A binder for this site has to cover a long, mostly helical surface on which leucines, valines and methionines alternate with charged and amide side chains. Covering the nonpolar patches also takes water away from the polar groups between them, which then need other partners. The target was the flagellar hook-basal body complex protein FliE from Proteinivoraceae.

Target sequence: MIERIGANLNLTQRQGTTTNNKGFGYYLQNALKEVNRLEKEADNLTKKLAAGENVDLHDVMIATEKANIALQLTVQVRNKAVEAYNEIMRMQV

The starting design was an 88-residue minibinder that met the target with two helices.

Starting sequence: MSKKIKKPIRAILIGLDDDIIQVAEKIVKIFDRLAKKIAELIKELPEEEKERLLPKLEIVRKAKKQAVDSYRSSKEILKKAKEEAKND

Predicted starting complex, target first:
Amino acid sequence: MIERIGANLNLTQRQGTTTNNKGFGYYLQNALKEVNRLEKEADNLTKKLAAGENVDLHDVMIATEKANIALQLTVQVRNKAVEAYNEIMRMQV
Amino acid sequence: MSKKIKKPIRAILIGLDDDIIQVAEKIVKIFDRLAKKIAELIKELPEEEKERLLPKLEIVRKAKKQAVDSYRSSKEILKKAKEEAKND
Repeated sequence: MIERIGANLNLTQRQGTTTNNKGFGYYLQNALKEVNRLEKEADNLTKKLAAGENVDLHDVMIATEKANIALQLTVQVRNKAVEAYNEIMRMQV
Repeated sequence: MSKKIKKPIRAILIGLDDDIIQVAEKIVKIFDRLAKKIAELIKELPEEEKERLLPKLEIVRKAKKQAVDSYRSSKEILKKAKEEAKND
């Protein structure tokens, strides 16, 4: 581990307006990780319900909708990123 | 520059789009399983008690349809993005 870690910290510290210091891909990847986590939770609950285990149907429906909403938000963020990228490219000659 | 544009953001988005499609497919399957189980539970209930579950089944079926539409739309978007990358 050498000076390169310090250089990355300097870039983060330079602005002070960015607390997480990574680019757009980092935030989108984190959002997708959350979707995967919520999907696995909903998958587990729906399988328990189907197997006749004692789970509340209301909780299963909520978990499934959470995963779906998180996915829809992630897709909207991706679409906005594509729109912004295309706008920047359109401004170049 | 107009002749060939470096598109590192596009490449990142194409990689993430494949992951999005995979989780969207899993969510469709989850809704499908849930709808089928609710339908089974309704068959086991007396007629007067079906009122409790029928609205829940309708909600899940509508959500499944929305998830299928989102999955198909995401696949079409990825197909177009890959074709555009080939033309670079």

All structures and binding effects here, however believable, were computed and not measured. Each step mutated the incumbent, the best design up to that point.

The first step, K6E, reversed the charge of a helix 1 lysine that only grazed the target's Tyr85. The variant ranked level with the starting design, which stayed. Glu6 made a backbone hydrogen bond to Tyr85 and touched Met89, neither of which needs a particular charge.

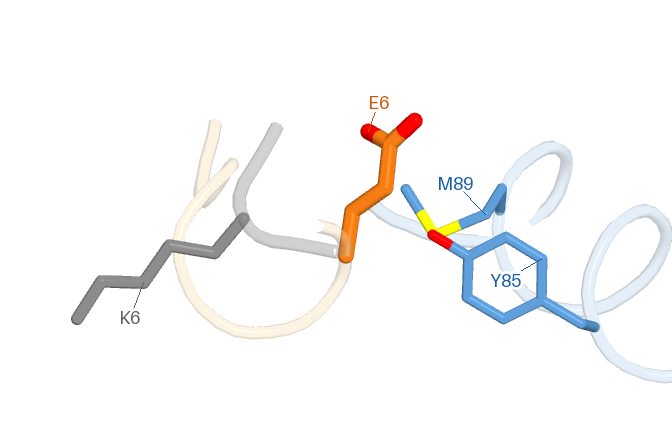
K6E beside the target's Tyr85 and Met89, with the old side chain gray, the new one orange and target residues blue. Throughout, dashed lines are the polar contacts of just the one model drawn; the discussion ignores those that don't recur across predictions.

Step 2 paired I27T in helix 1 with K56Y in helix 2. Ile27 had rested on the target's Glu39, Ala67, Asn68 and Leu71, and Lys56 on its Leu57 and Met61. Predicted affinity fell, and the pair was dropped. Thr27 hydrogen-bonded to Glu39 and Tyr56 to the target's His58, but the binder's Ile30 and Leu34 lost some packing, which may have outweighed those bonds.

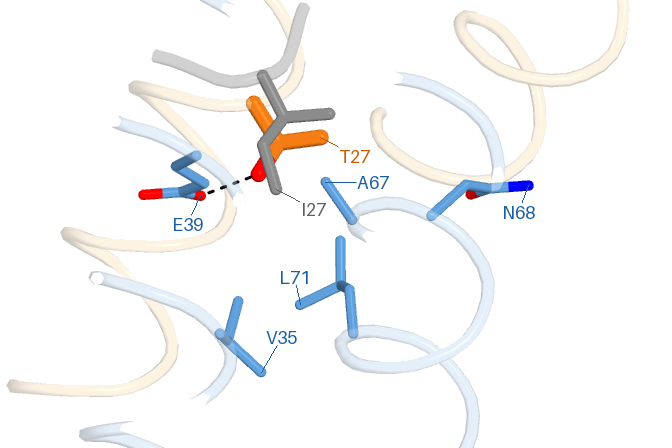
I27T among the target's Glu39, Ala67, Asn68 and Leu71.

Step 3 made K6R, I9G, D17P and V23D along helix 1. Lys6 and Ile9 had lain by the target's Tyr85, Asp17 had formed a salt bridge with Arg78, and Val23 had met Val35, Asn36 and Glu39. The variant ranked far lower and was discarded. It could not be placed reliably on the target. Glycine and proline probably weakened the helix, and Asp23 would have faced the like-charged Glu39.

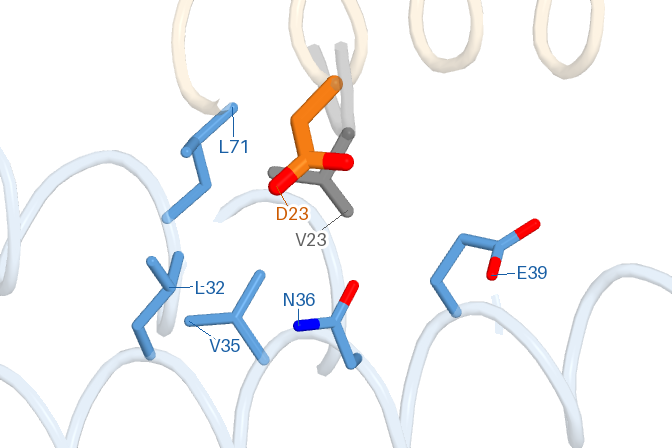
V23D laid onto the earlier design's pose, near the target's Val35, Asn36 and Glu39.

In step 4, A24M enlarged an alanine just within reach of the target's Leu71, and I30S shrank an isoleucine lying against Glu39, Ala42, Asp43, Thr46 and Thr64. The ranking hardly moved, and the incumbent held. Met24 settled on Leu71 and Ser30 hydrogen-bonded to Glu39, perhaps offsetting the lost isoleucine packing.

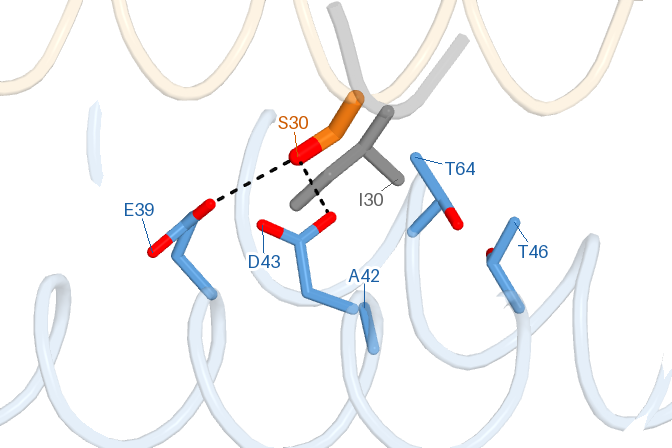
I30S with the target's Glu39, Ala42, Asp43, Thr46 and Thr64.

Step 5 combined I27T, at the isoleucine between the target's Glu39 and Leu71, with I59K, at a helix 2 isoleucine touching Met61. The pair was predicted to stabilize the complex and became the incumbent. Thr27 hydrogen-bonded to Glu39 while still touching Leu71, and Lys59 formed a salt bridge with the target's Glu65. Giving both glutamates polar partners plausibly helped. The contrast with step 2 pointed to the accompanying mutation, though neither was tested alone.

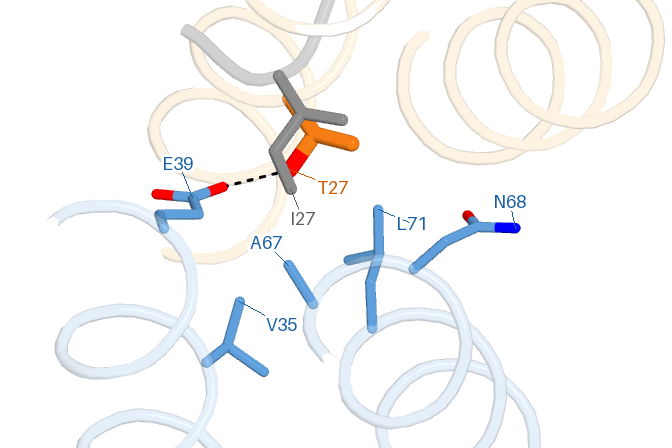
I27T with the target's Val35, Glu39, Asn68 and Leu71.

A24P, R33H, K37E and A67P made up step 6. Both binder alanines had been at the fringe of the target's Leu71. Arg33 had held a salt bridge to Asp43 and a hydrogen bond to Thr46, and Lys37 had covered Leu49 and Ala50. Predicted affinity fell steeply, and the set was rejected. No dependable pose emerged, most likely because each helix now carried a proline, which lacks the amide hydrogen that helical bonding needs.

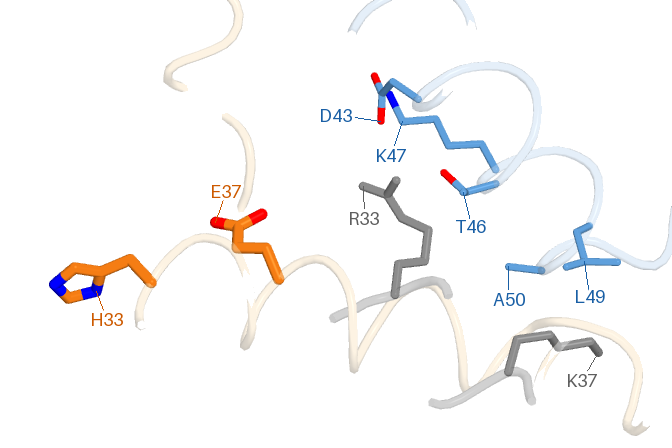
K37E and R33H laid onto the earlier design's pose, beside the target's Asp43, Thr46, Leu49 and Ala50.

Step 7 introduced M1F, D18A, V23I and S73N. The binder's terminal Met1 had brushed the target's Gln92, Asp18 had no lasting contact, Val23 had sat on Val35, and Ser73 had hydrogen-bonded to Arg78. Predicted affinity was essentially unchanged, so none was kept. Ile23 extended to Leu71 while Asn73 gave up the hydrogen bond, possibly an even trade. Phe1 and Ala18 made little or no contact.

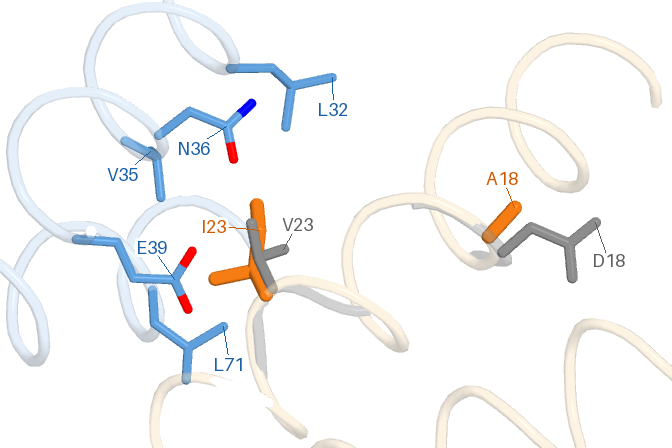
V23I and D18A, with the target's Leu32, Val35 and Leu71.

Step 8 brought S2A, L13V, L34F and K37M. Ser2 had skimmed the target's Val93, and along helix 1 Leu13 had touched Ala81 and Tyr85, Leu34 had touched Val60 and Thr64, and Lys37 had touched Leu49 and Ala50. The variant ranked lower and was set aside. Ala2 reached Met91, Val13 shifted to Val82, and Met37 kept the lysine's partners. Phe34 added Thr46, Leu57 and Met61, but the binder's Ile30 and Arg33 lost packing, so the ring may have displaced its neighbors.

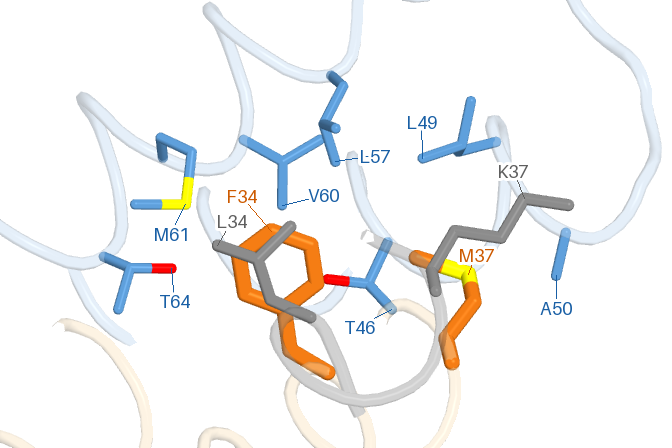
L34F and K37M against the target's Thr46, Leu49, Ala50, Val60 and Thr64.

In step 9, L34I altered the leucine on the target's Val60 and Thr64, and E84G removed a helix 2 glutamate hydrogen-bonded to Tyr85. Together they were predicted to destabilize the complex and went no further. Ile34 moved over to Ala42 and Thr46, and Gly84 had no steady partner. Leucine's shape may have suited position 34 better, although the lost hydrogen bond could equally have been responsible.

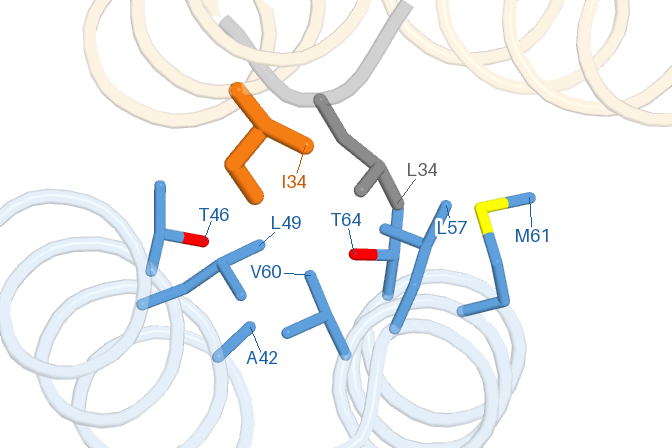
L34I among the target's Ala42, Thr46, Val60 and Thr64.

Step 10 was K50R, at a helix 2 lysine with no persistent target contact. It tied with the incumbent and was not adopted. Arg50 kept the same charge and also stayed clear of the target.

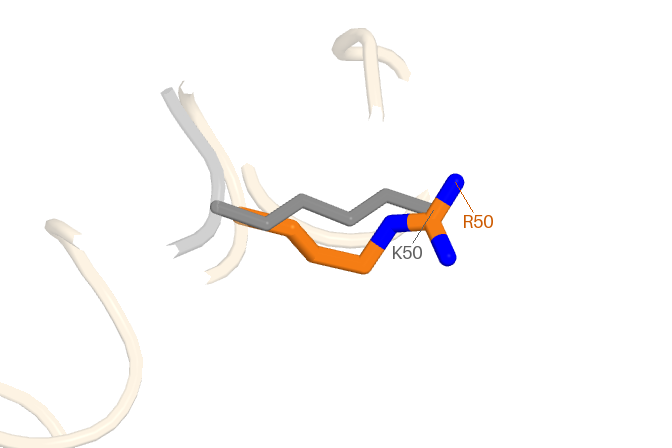
K50R, with no target residue near enough to be drawn.

Step 11 made M1F, K56D, A67V and S73N. Met1 had grazed the target's Gln92, Lys56 had lain on Met61, Ala67 had bordered Asn68, Leu71 and Gln72, and Ser73 had bonded to Arg78. Predicted affinity fell, leaving the incumbent in place. Asp56 hydrogen-bonded to His58 and Val67 met Leu71, while Phe1 and Asn73 made no steady contact. Helix 2 also lost its Lys59 salt bridge and the bond from Gln66 to the target's Asn68, suggesting that it sat less well.

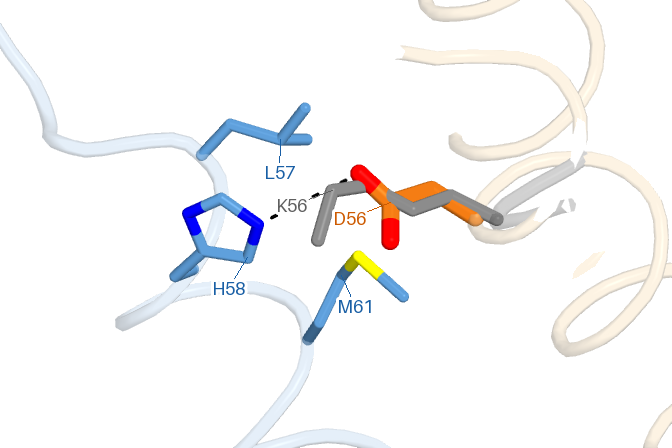
K56D near the target's Leu57, His58 and Met61, with the old binder laid onto the new pose.

M1F and L13M followed in step 12, at the terminus near the target's Gln92 and the leucine on its Ala81 and Tyr85. The ranking stayed about level, and the incumbent remained. Phe1 found Met91, and Met13, flexible and nonpolar, apparently stood in for leucine on Tyr85.

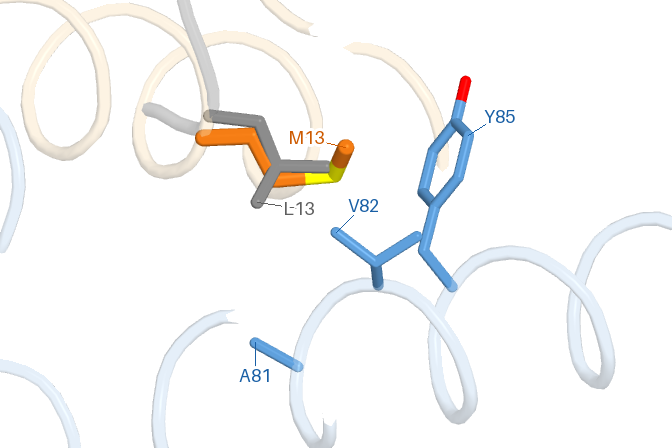
L13M beside the target's Ala81, Val82 and Tyr85.

Step 13 combined M1L, L16F, I38Y and K56S. Met1 had been close to the target's Gln92, Leu16 had packed against Leu28, Leu32 and Arg78, Ile38 against Leu57, and Lys56 against Met61. This design ranked lower and was not retained. Phe16 added Thr74, Tyr38 stayed on Leu57, Ser56 almost left Met61, and Leu1 had no steady partner. The rings may have been too bulky, but the contacts gave no clear cause.

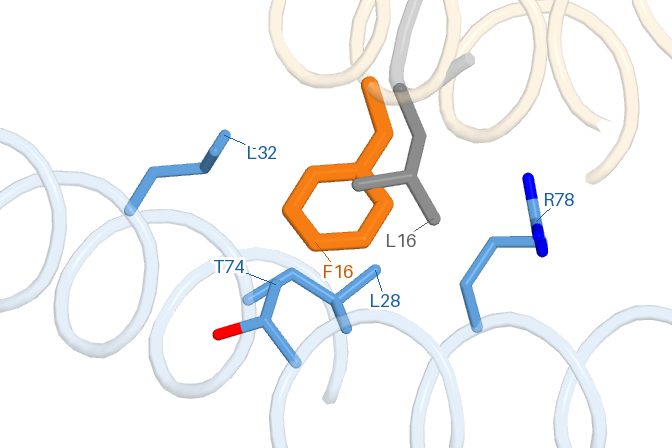
L16F with the target's Leu28, Leu32, Thr74 and Arg78.

Step 14 was D17N alone, neutralizing the helix 1 aspartate that formed a salt bridge with the target's Arg78. Predicted affinity rose, and the variant took over as incumbent. Asn17 still lay against Arg78 and now hydrogen-bonded to it, and the binder's Ile30 gained contact with Thr46. An amide is less costly to pull out of water than a carboxylate, which may explain its advantage.

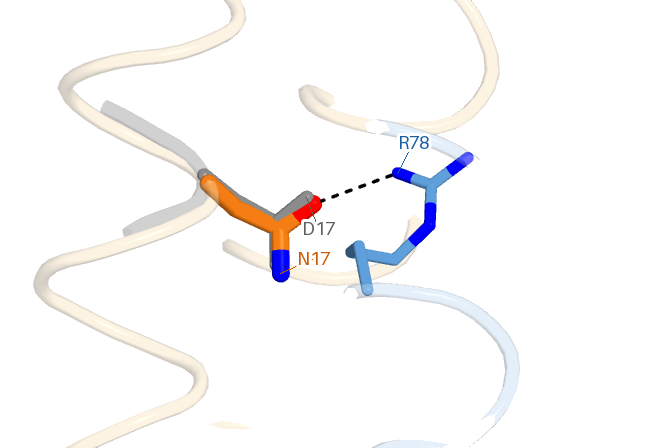
D17N next to the target's Arg78.

Step 15 made I9L, A24E, I30T and R33L in helix 1. Ile9 had touched the target's Tyr85, Ala24 had grazed Glu39 and Leu71, Ile30 had covered Glu39, Ala42, Asp43 and Thr46, and Arg33 had paired with Asp43 near the like-charged Lys47. With no real change in rank, the set was left behind. Leu9 kept Tyr85, Glu24 touched Leu71, and Leu33 lay on Thr46, Lys47 and Ala50. Thr30 hydrogen-bonded to Glu39 and Asp43, perhaps compensating for the missing salt bridge.

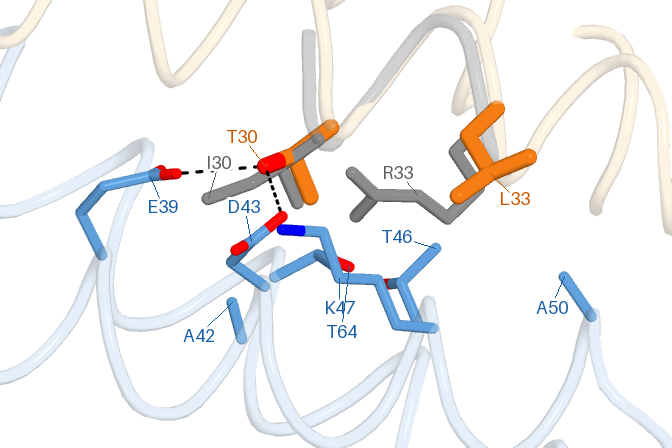
I30T and R33L with the target's Glu39, Asp43, Thr46 and Lys47.

Step 16 joined V23I, at the valine on the target's Val35 and Glu39, with I30T, at the isoleucine over Glu39 and Asp43. The pair was predicted to leave stability much as it was, and the incumbent stood. Ile23 touched the target's Ile2 and Val35. Thr30 bonded to both acids, but the binder's Thr27 lost its bond to Glu39 and Arg33 its bond to Thr46, so polar contacts seemed mostly to be redistributed.

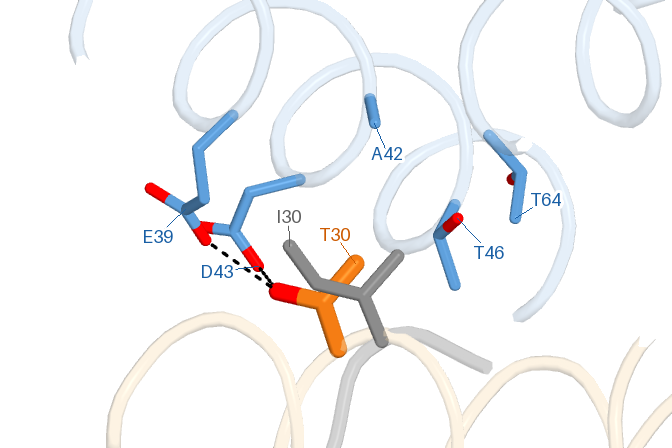
I30T facing the target's Glu39, Ala42 and Asp43.

Step 17 comprised L16A, N17T, D19Q and I30T. Leu16 had rested on the target's Leu28 and Arg78, Asn17 had bonded to Arg78, Asp19 had lain on Leu32, and Ile30 had covered Glu39 and Asp43. The variant ranked higher and became the incumbent. Ala16 kept Leu28, Thr17 kept the Arg78 bond, Gln19 added a hydrogen bond to Gln29, and Thr30 bonded to both acids. Since I30T had appeared in level variants, the mutations at 16, 17 and 19 were the likelier source, perhaps by easing crowding and removing a charge beside Leu32.

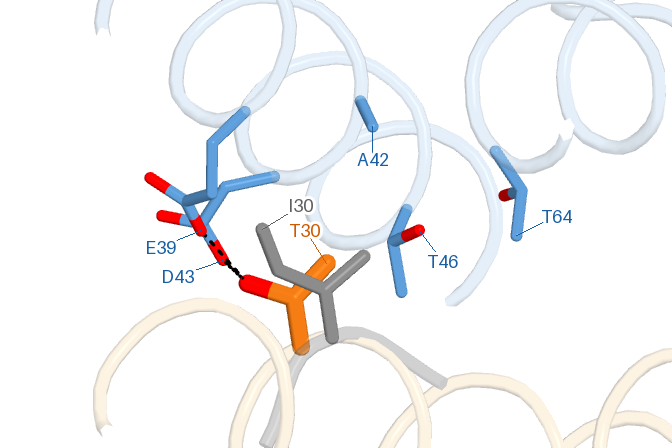
I30T with the target's Glu39, Asp43 and Thr46.

In step 18 the mutations were K6I, A24E, K56I and A63R. Lys6 had touched the target's Tyr85 and Met89, Ala24 had skimmed Leu71, Lys56 had covered Leu57 and Met61, and Ala63 had met Asn68. Predicted affinity held steady, and nothing was carried forward. Ile6 lay on Ile88, Met89 and Gln92, Glu24 reached Leu71, Ile56 kept the lysine's partners, and Arg63 formed a salt bridge with Glu65. Packing lost by the binder's Val23 and Thr30 may have canceled any gain.

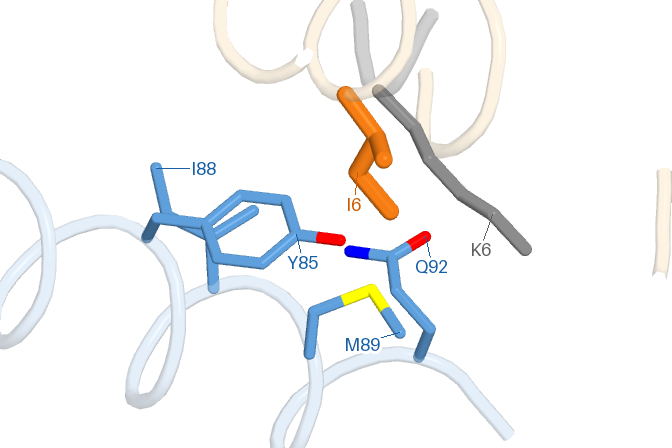
K6I near the target's Tyr85, Ile88, Met89 and Gln92.

Step 19 reversed charges with K3E and K56D. Lys3 had no stable contact, and Lys56 had lain on the target's Leu57 and Met61. The variant ranked alongside the incumbent without replacing it. Glu3 stayed free and Asp56 kept Met61, suggesting that K56D need not have caused the fall in step 11.

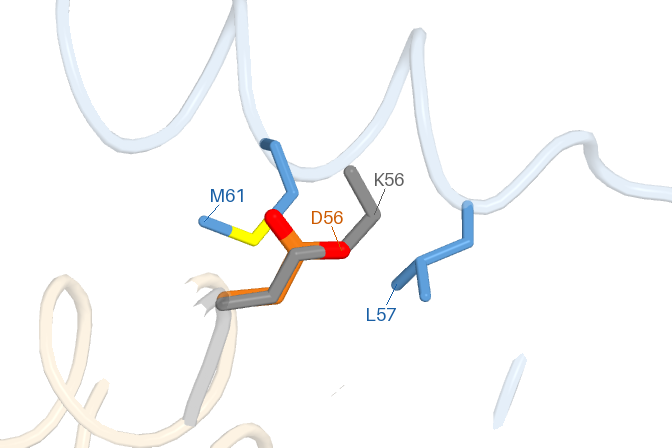
K56D beside the target's Leu57 and Met61.

The best design overall came from step 17. It ranked far higher than the start, had a confidently modelled interface, and carried L16A, D17T, D19Q, I27T, I30T and I59K.

Final sequence: MSKKIKKPIRAILIGATDQIIQVAEKTVKTFDRLAKKIAELIKELPEEEKERLLPKLEKVRKAKKQAVDSYRSSKEILKKAKEEAKND

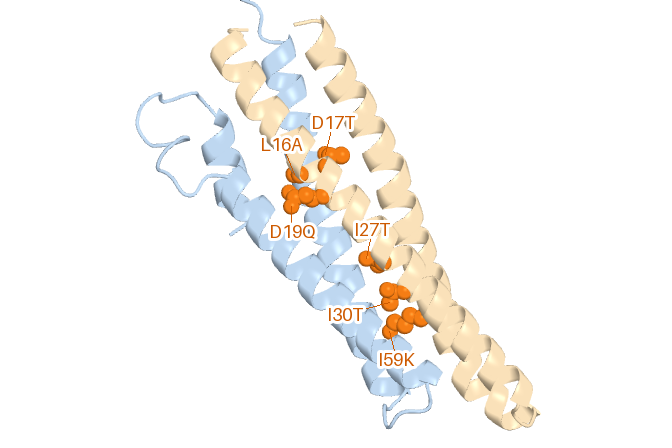
The whole final complex, with the target pale blue, the binder pale orange and side chains that differ from the start as orange spheres.

Overall, the predictions favored a long first helix with nonpolar anchors. The binder's Ile9 and Leu13 covered the target's Tyr85, Ile20 met Val75, Val23 met Val35, Phe31 met Thr64 and Asn68, Leu34 met Val60, and Ile38 met Leu57. Similar nonpolar side chains were tolerated at 9, 13 and 23. Helix 2 added packing on the target's Met61 and hydrogen bonds from Gln66, Ser70, Ser74 and Glu84.

Between the anchors, the predictions favored neutral hydrogen-bonding side chains. The clearest case was position 17, where asparagine outranked aspartate opposite the target's Arg78 and threonine later served. Gln19 by the target's Gln29, Thr27 and Thr30 by its acidic Glu39 and Asp43, and the small Ala16 all arrived in combinations, so their separate worth remained uncertain. So did that of Lys59, which ended up on Met61 without its salt bridge.

The predictions most strongly disfavored sets that put proline into a helix. Variants with helical glycine, new aromatic rings at 16, 34, 38 or 56, or isoleucine at 34 also ranked lower, always alongside other mutations. Extra contacts or a new salt bridge did not by themselves ensure higher predicted affinity.